# Fitting a helical minibinder to a CENP-V/GFA domain

How does a small protein hold on to a surface where greasy side chains lie among serines, backbone groups and charges? Covering the hydrophobic parts is generally favorable, but a polar group stripped of its water needs a new partner. That is the problem posed by our target, a CENP-V/GFA domain-containing protein from Pseudomonadota.

Here is the target sequence: MIHRGSCLCGGVRYEIAGALTDVLNCHCSMCRKLHAAAFRTRAKVRTADWKTLCGEHLLSFYESSPGEWKSFCSVCGSSLFTRFDADPQVLGFPLGTLDTDPQVSASRHVFVASKAPWFTITDALPRHETY

And here is our starting minibinder, 94 residues long: GKFDHYRRFARLKEELSPESGALVELLNDMIYFAFYNYEQSSASPEEIEEKILSFVERMRKLYLKAGYDEEAVEKIARAARKIVRERIEELKRQ

This is the structural model for those sequences.
């Protein structure tokens, strides 16, 4: 299965030729700040399955926690993938930049200890205080 | 358990203004994720400690430059280094 996505301005486009794993909603404070949202729905993919089709020169990186690097489009700010120094063979990415339906959904909520006080979880998914 | 360190650090926000307390929440989560990620790697406890303490120092400097209250930032940084040291000692016993 091929998944395709892009940033808000369209300058960065990507393709994923592989399985999306470990799909979850992360309520941690960094995800809330980075995405300006109550939580981030994210998946993991093998680095080898990710291909930046265009706009690689537009990517900037921010170290959101030690060894965890968030990429984003320097033009529009869209978050794209996360690189892990401790496990460079895996990338994380937010589902919100997908242009195609991945036909998967989050299996759980993590870091609800940092959940935004103005957001109410209404689904029946498992909730974990941290990871 | 290991979550007790993070819970104790989180209580520091009770002693701080809401603005400075928000830094506690952010740094607590950053440290948690760092340990979670590095524990699954081949990095030694000493390597992990160096990387995380260096990051805490960079954040301390960033927060001071951004104009946060100096007394609060220094208190937060001291508490953060303590939790990192405690977590490293736990890793060395495993």
């Amino acid at each position: 299965m091929i998944h395709r996505g892009s940033c808000l301005c369209g300058g960065v486009r990507y393709e994923i030729a592989g399985a999306l794993t470990d799909v979850l909603n992360c309520h941690c404070s960094m995800c809330r700040k980075l995405h300006a949202a109550a939580f981030r729905t994210r998946a993991k993919v093998r680095t080898a399955d990710w291909k930046t089709l265009c706009g690689e020169h537009l990517l900037s990186f921010y170290e959101s926690s030690p060894g965890e690097w968030k990429s984003f489009c320097s033009v529009c700010g869209s978050s794209l993938f996360t690189r892990f120094d401790a496990d460079p063979q895996v990338l994380g990415f937010p589902l919100g930049t997908l242009d195609t339906d991945p036909q998967v959904s989050a299996s759980r909520h993590v870091f609800v200890a940092s959940k935004a006080p103005w957001f109410t979880i209404t689904d029946a998914l498992p909730r974990h205080e941290t990871y | 358990g290991k979550f007790d360190h993070y819970r104790r650090f989180a209580r520091l926000k009770e002693e701080l203004s809401p603005e400075s307390g928000a830094l506690v929440e952010l740094l607590n989560d950053m440290i948690y994720f760092a340990f979670y990620n590095y524990e699954q790697s081949s990095a030694s406890p000493e390597e992990i400690e160096e990387k995380i303490l260096s990051f805490v120092e960079r954040m301390r400097k960033l927060y001071l430059k951004a104009g946060y209250d100096e007394e609060a930032v220094e208190k937060i940084a001291r508490a953060a280094r303590k939790i990192v040291r405690e977590r490293i000692e736990e890793l060395k016993r495993q």

The binder lays its second helix across the site, with the first and third helices contributing on either side. Every structure here is a computed model, and every binding outcome is a prediction drawn from those models rather than a measurement. We compare each mutant with the best design so far, which we call the template.

## E25R

We begin on helix 2 with E25R, a charge reversal that scores level with the template. The binder's Glu25 rests against target Ser29 and forms a salt bridge with target Arg32. Arginine gives up both and hydrogen bonds to target Ser114. One polar arrangement may simply compensate for the other, and we keep Glu25.

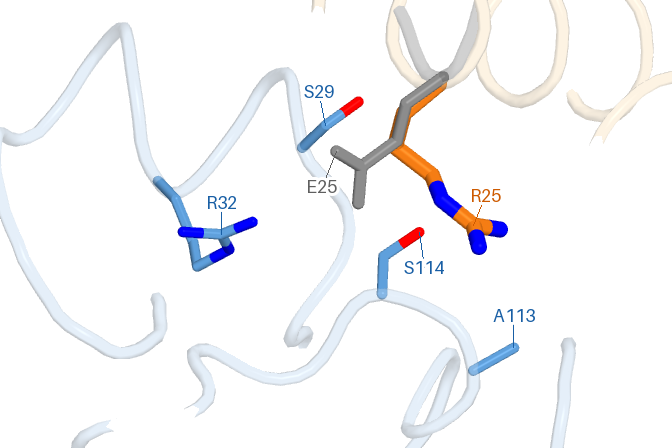
E25R near target Ser29, Arg32 and Ser114, with the old side chain in gray, the new one in orange and target residues in blue. These views use one predicted model apiece and draw its polar contacts as dashes; the description keeps to bonds found in a majority of the models.

## F33Y

Adding a hydroxyl with F33Y leaves predicted affinity about where it was. The binder's Phe33, on helix 2, lies against a largely hydrophobic patch made of target Cys28, Met30, Phe111 and Tyr131. Tyrosine keeps the methionine and phenylalanine contacts and trades the others for target Glu68. The template stays as it is.

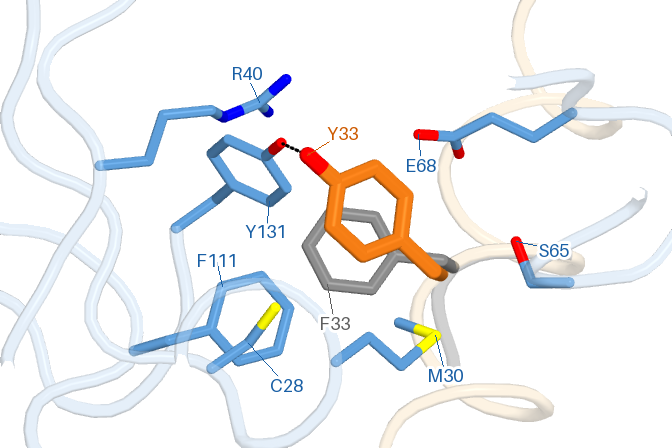
F33Y among target Cys28, Met30, Glu68, Phe111 and Tyr131.

## F33K

At the same position, F33K is predicted to stabilize the complex. Lysine touches the same patch as phenylalanine, plausibly through its long hydrocarbon stem, although its charge comes close to the like charge of target Arg40. Meanwhile, binder Leu26 and Asp29 gain contact with target Met30, and binder Tyr32 with target Tyr131.

Perhaps a flexible chain lets the helix settle more closely than either aromatic ring does, outweighing any repulsion. This mutant becomes our template.

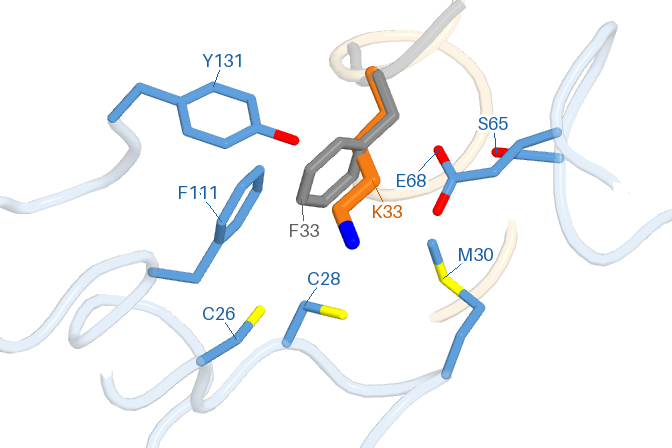
F33K with target Cys28, Met30, Glu68, Phe111 and Tyr131.

## D29F

One helical turn away, D29F scores below the template. The binder's Asp29 hydrogen bonds to the backbone and side chain of target Ser29, and to target Ser114. Phenylalanine lies against target Cys28, Met30 and Phe111 but cannot make those bonds.

Binder Lys33 gains a salt bridge to target Glu68, while binder Glu25 loses its own to target Arg32. The missing serine bonds are a likely cost, and we retain aspartate.

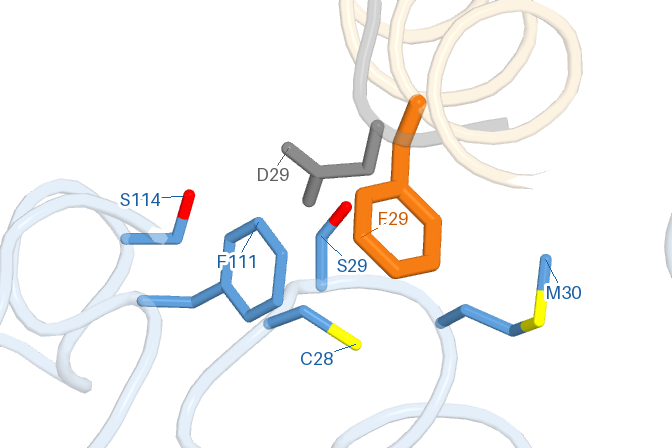
D29F beside target Cys28, Ser29, Met30, Phe111 and Ser114.

## E25Q

Removing a charge with E25Q makes no appreciable difference to predicted affinity. Like arginine before it, the binder's glutamine leaves target Ser29 and Arg32 for a hydrogen bond with target Ser114. The salt bridge therefore appears replaceable, though the template keeps its glutamate.

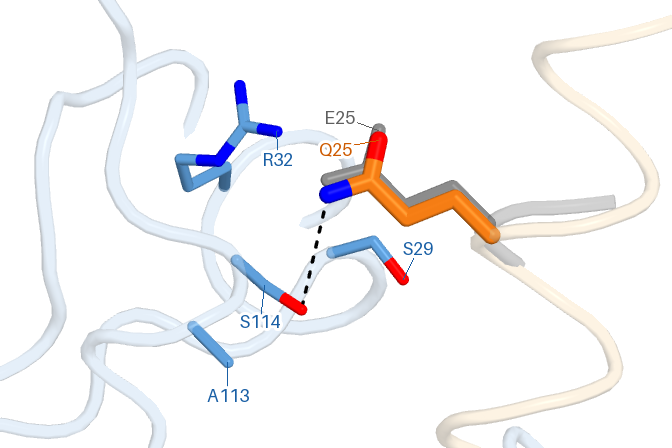
E25Q with target Ser29, Arg32, Ala113 and Ser114.

## A34Y

A34Y is predicted to destabilize the complex severely. The binder's Ala34, on helix 2, sits against target Pro66, and tyrosine touches that same proline. The losses appear elsewhere: binder Asp29 parts from target Met30, binder Ser41 from target Ala86, and binder Ile52 from target Pro66. We can infer that a ring in a space suited to a methyl group pushes the surfaces apart. Alanine stays.

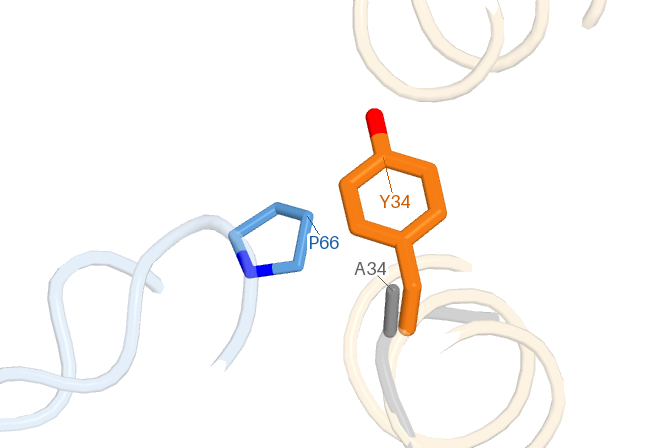
A34Y next to target Pro66.

## D29H

With D29H, we expect reduced affinity. Histidine can form hydrogen bonds in principle, but here it behaves like phenylalanine, touching target Cys28, Met30 and Phe111 without bonding to either serine. New links from binder Lys33 to target Glu68 and Tyr131 apparently fail to make up the difference, so we set this mutant aside.

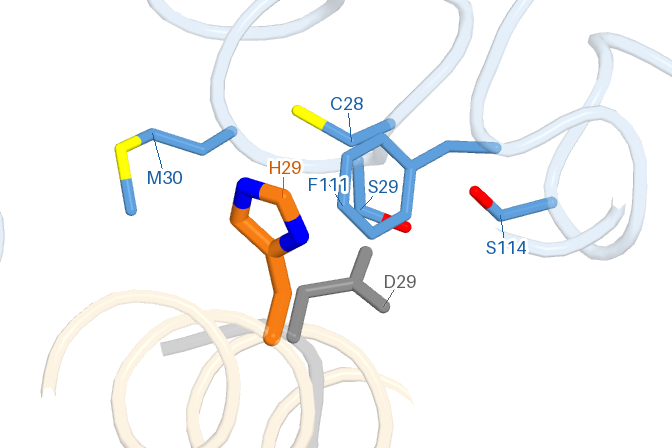
D29H among target Cys28, Ser29, Met30, Phe111 and Ser114.

## Y32M

The Y32M mutant scores on a par with the template. From helix 2, the binder's Tyr32 covers target Phe111, Thr130 and Tyr131 and hydrogen bonds to the threonine. Methionine retains only the packing against Phe111 and Thr130, which suggests that this is the useful part of the job. We continue with tyrosine.

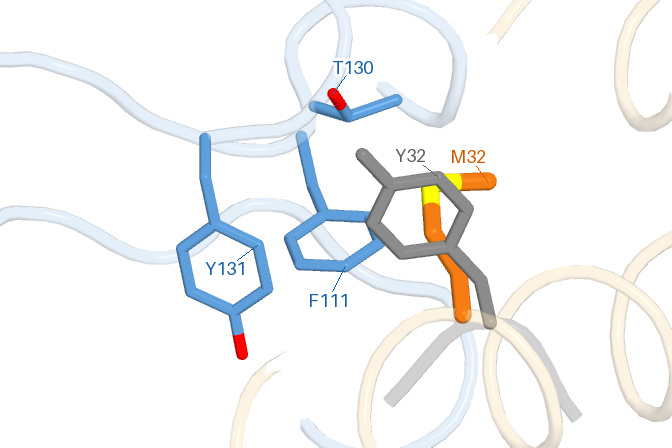
Y32M with target Phe111, Thr130 and Tyr131.

## N37R

N37R is expected neither to enhance nor to reduce affinity. Near the end of helix 2, the binder's Asn37 hydrogen bonds to target Glu68. Arginine instead reaches target Phe84 and bonds to target Tyr131, but it also approaches the positive charges of target Arg42 and Lys44. Gains and penalties may cancel, and Asn37 remains.

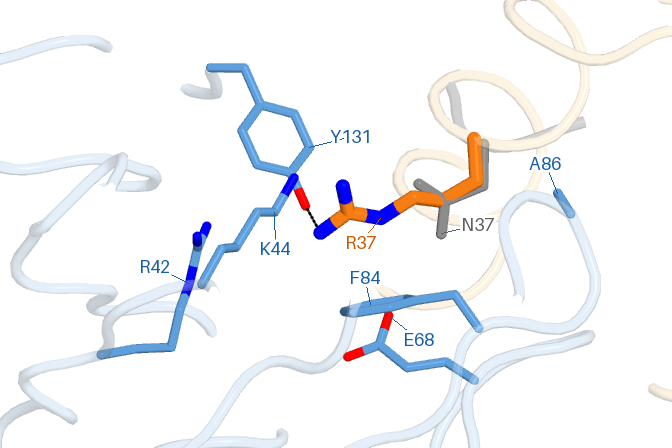
N37R amid target Arg42, Lys44, Glu68, Phe84 and Tyr131.

## M30Q

Next comes M30Q, which scores above the template. The binder's Met30, on helix 2, touches the target's own Met30 and Ser65. Glutamine has a similar reach and preserves both contacts, while its amide adds a hydrogen bond to the backbone of target Ser64. Binder Lys33 also no longer sits close to target Arg40.

Either the added bond or the eased repulsion could account for the gain. We carry M30Q forward alongside F33K.

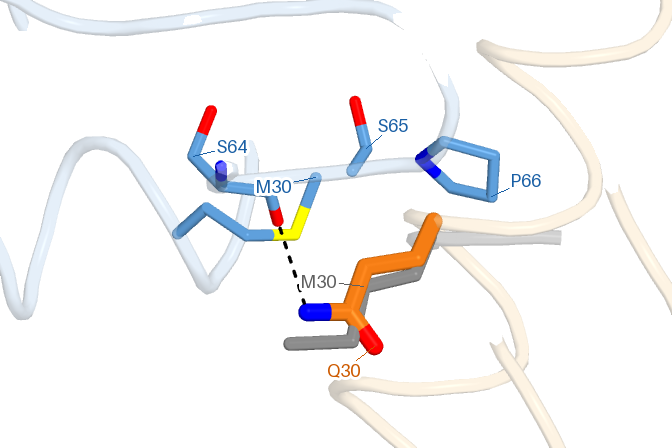
M30Q with target Met30, Ser64, Ser65 and Pro66.

## D29S

D29S is expected to reduce affinity. Serine at this binder position touches only target Met30, and the aspartate's bonds to target Ser29 and Ser114 disappear. Binder Glu25 again loses its salt bridge to target Arg32. Since a small residue falls short as the rings do, bulk alone is an unlikely explanation. All three lack the carboxylate's hydrogen bonds, and we keep Asp29.

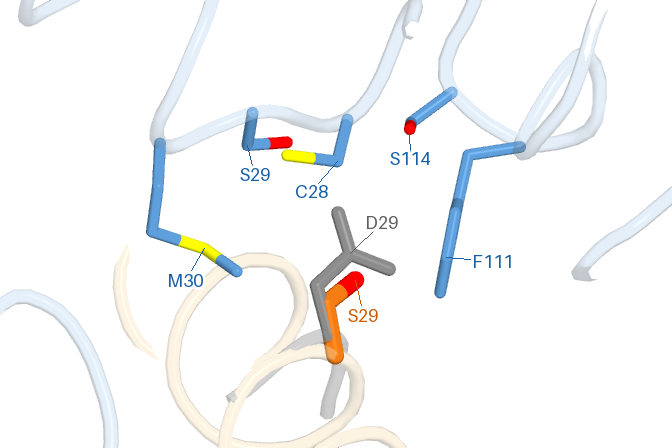
D29S near target Ser29, Met30, Phe111 and Ser114.

## F55L

Moving to helix 3, we find that F55L scores far below the template. The binder's Phe55 spans target Glu63, Ser65 and Pro66, whereas leucine reaches only the proline. Farther off, binder Asp29 loses touch with target Met30, and binder Tyr38 with target Ala86. Leucine is hydrophobic too, so the breadth of the flat ring probably matters for seating the binder. Phenylalanine stays.

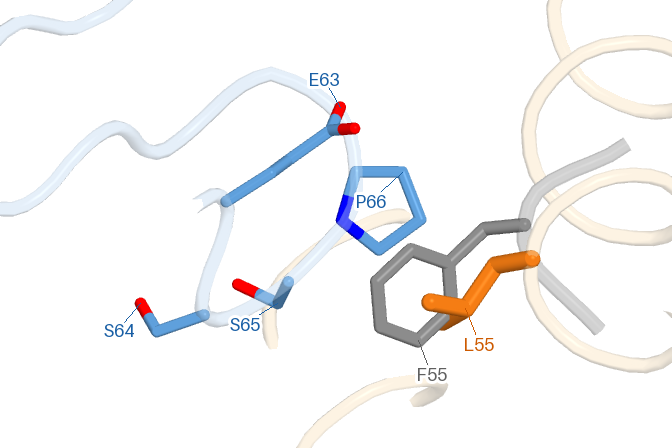
F55L alongside target Glu63, Ser64, Ser65 and Pro66.

## Y38H

Predicted stability is essentially unchanged by Y38H. The binder's Tyr38, at the end of helix 2, meets target loop residues Gly67 and Ala86, which the smaller histidine only grazes. On helix 1, binder Phe3 picks up target Glu129, and binder Tyr6 picks up target Ala113 and Ser114, possibly offsetting the loss. The mutation is not carried forward.

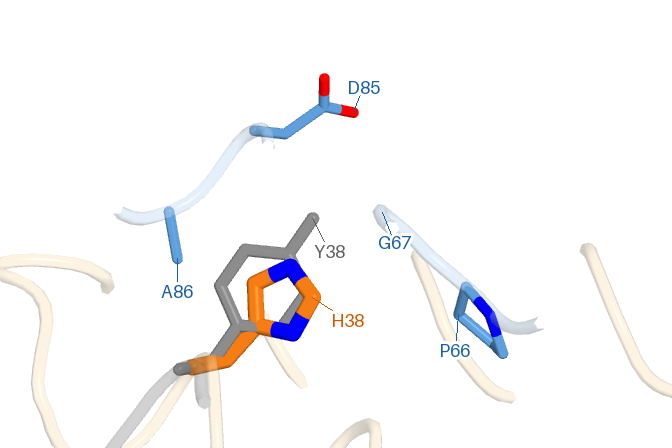
Y38H with target Pro66, Gly67, Asp85 and Ala86.

## D29F in the Gln30 template

Tried in a binder that now carries Gln30, D29F is again predicted to destabilize the complex. The ring contacts target Cys28, Met30 and Phe111 at the expense of the serine hydrogen bonds. Binder Glu25 shifts to target Ser114, and binder Lys33 bonds to target Tyr131, but these adjustments seem insufficient. Aspartate keeps its place.

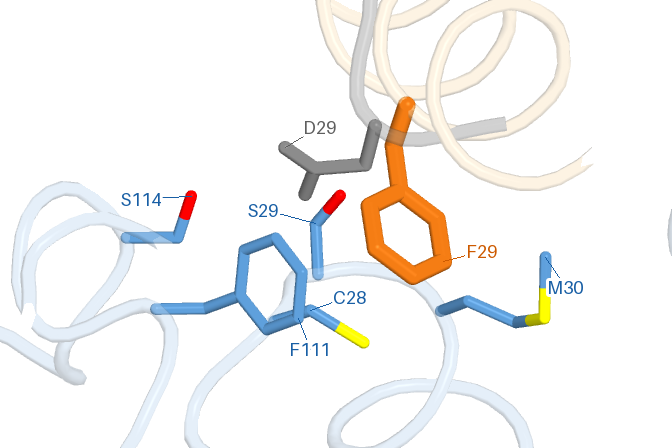
D29F with target Cys28, Ser29, Met30, Phe111 and Ser114.

## A34Y in the Gln30 template

In this same background, A34Y is expected to reduce affinity sharply. Tyrosine still finds no partner beyond target Pro66. Binder Ser41 once more separates from target Ala86, and this time binder Phe55 loses target Glu63. Crowding remains the likely reading, and we stay with alanine.

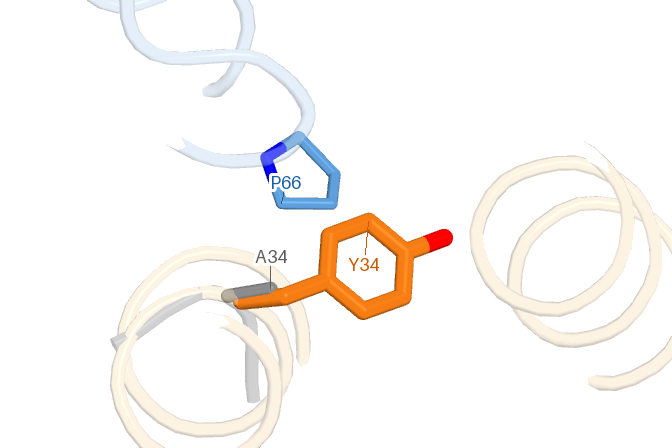
A34Y beside target Pro66.

## M59K

M59K, on helix 3, is expected to enhance affinity. The binder's Met59 has no consistent contact with the target, but lysine reaches out to hydrogen bond with target Tyr62. Over on helix 1, binder Tyr6 now meets target Ala113 and Thr130 and bonds to target Ser114.

The benefit may come from the lysine's own bond, from a small shift of the whole binder, or from both. This mutant becomes the template.

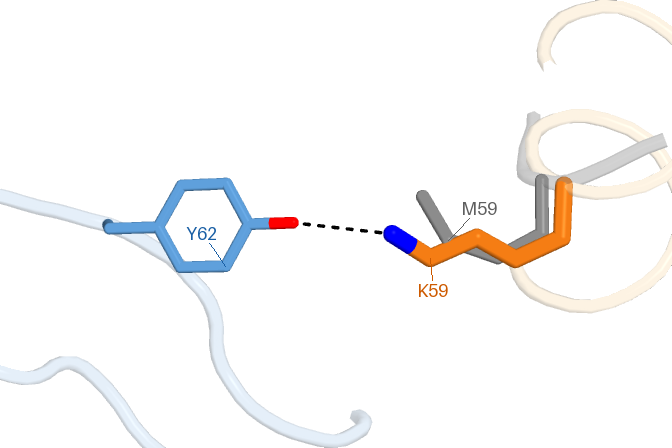
M59K with target Tyr62.

## A10F

On helix 1, A10F scores below the new template. Neither alanine nor phenylalanine at this binder position makes lasting contact with the target. Yet binder Tyr6, one turn away, loses its hold on target Ala113, Ser114 and Thr130. The larger side chain probably acts indirectly, by displacing that tyrosine or its helix. We keep Ala10.

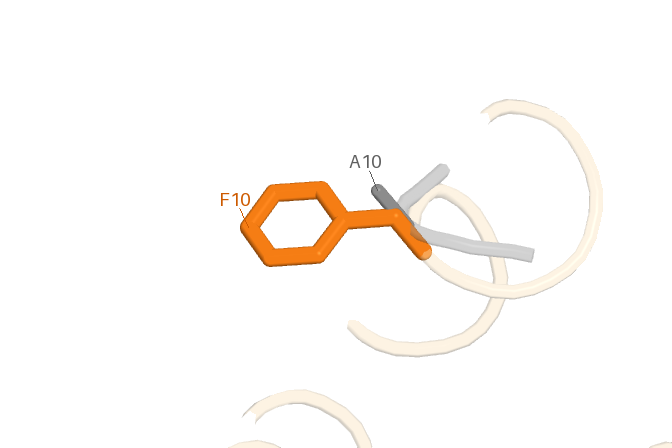
A10F, with no target residue near enough to be drawn.

## H5F

H5F scores about the same as the template. This helix 1 position does not steadily engage the target with either side chain. The hydrogen bond from binder Asn37 to target Glu68 drops out, for no reason evident in the contacts and at no apparent cost. His5 remains.

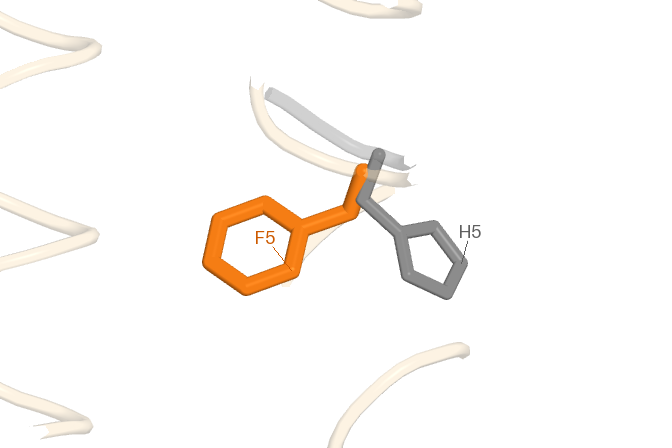
H5F, with no target residue close enough to show.

## The best design and what this target wants

The best design overall is M30Q/F33K/M59K. It scores far above the starting binder, and its interface is modeled with confidence.

Its sequence is: GKFDHYRRFARLKEELSPESGALVELLNDQIYKAFYNYEQSSASPEEIEEKILSFVERKRKLYLKAGYDEEAVEKIARAARKIVRERIEELKRQ

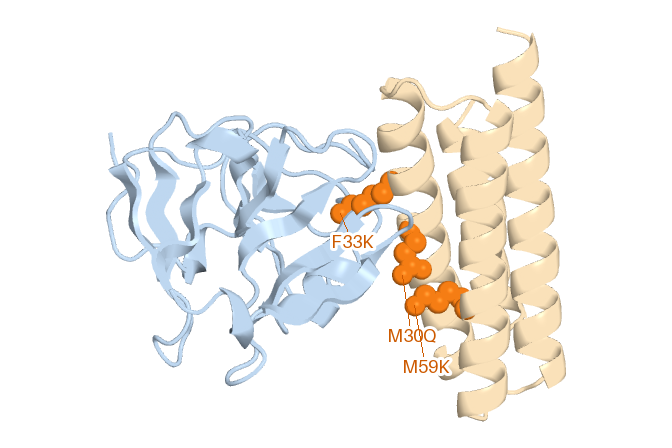
The whole final complex, with the target in pale blue, the binder in pale orange and the side chains that differ from the start as orange spheres.

The predictions favor a binder that keeps three features in particular. Asp29 supplies a carboxylate for target Ser29 and Ser114. Ala34 offers a small side chain against target Pro66. Phe55 lays a broad aromatic face across target Glu63, Ser65 and Pro66.

Around these, they favor long, flexible side chains with polar tips. Binder Gln30 packs while bonding to the backbone of target Ser64, binder Lys33 lies along the patch around target Met30 and Phe111, and binder Lys59 reaches target Tyr62. Binder positions 5, 25, 32, 37 and 38 tolerate the substitutions tried, so a contact seen in a model is not necessarily an essential one.

What should we avoid in the binder? The predictions argue most strongly against a bulky ring at position 34 and against trimming Phe55 to leucine, and they also disfavor replacing Asp29 or putting a ring at position 10. On this mixed surface, they reward side chains that preserve close packing while giving the target's polar groups a partner.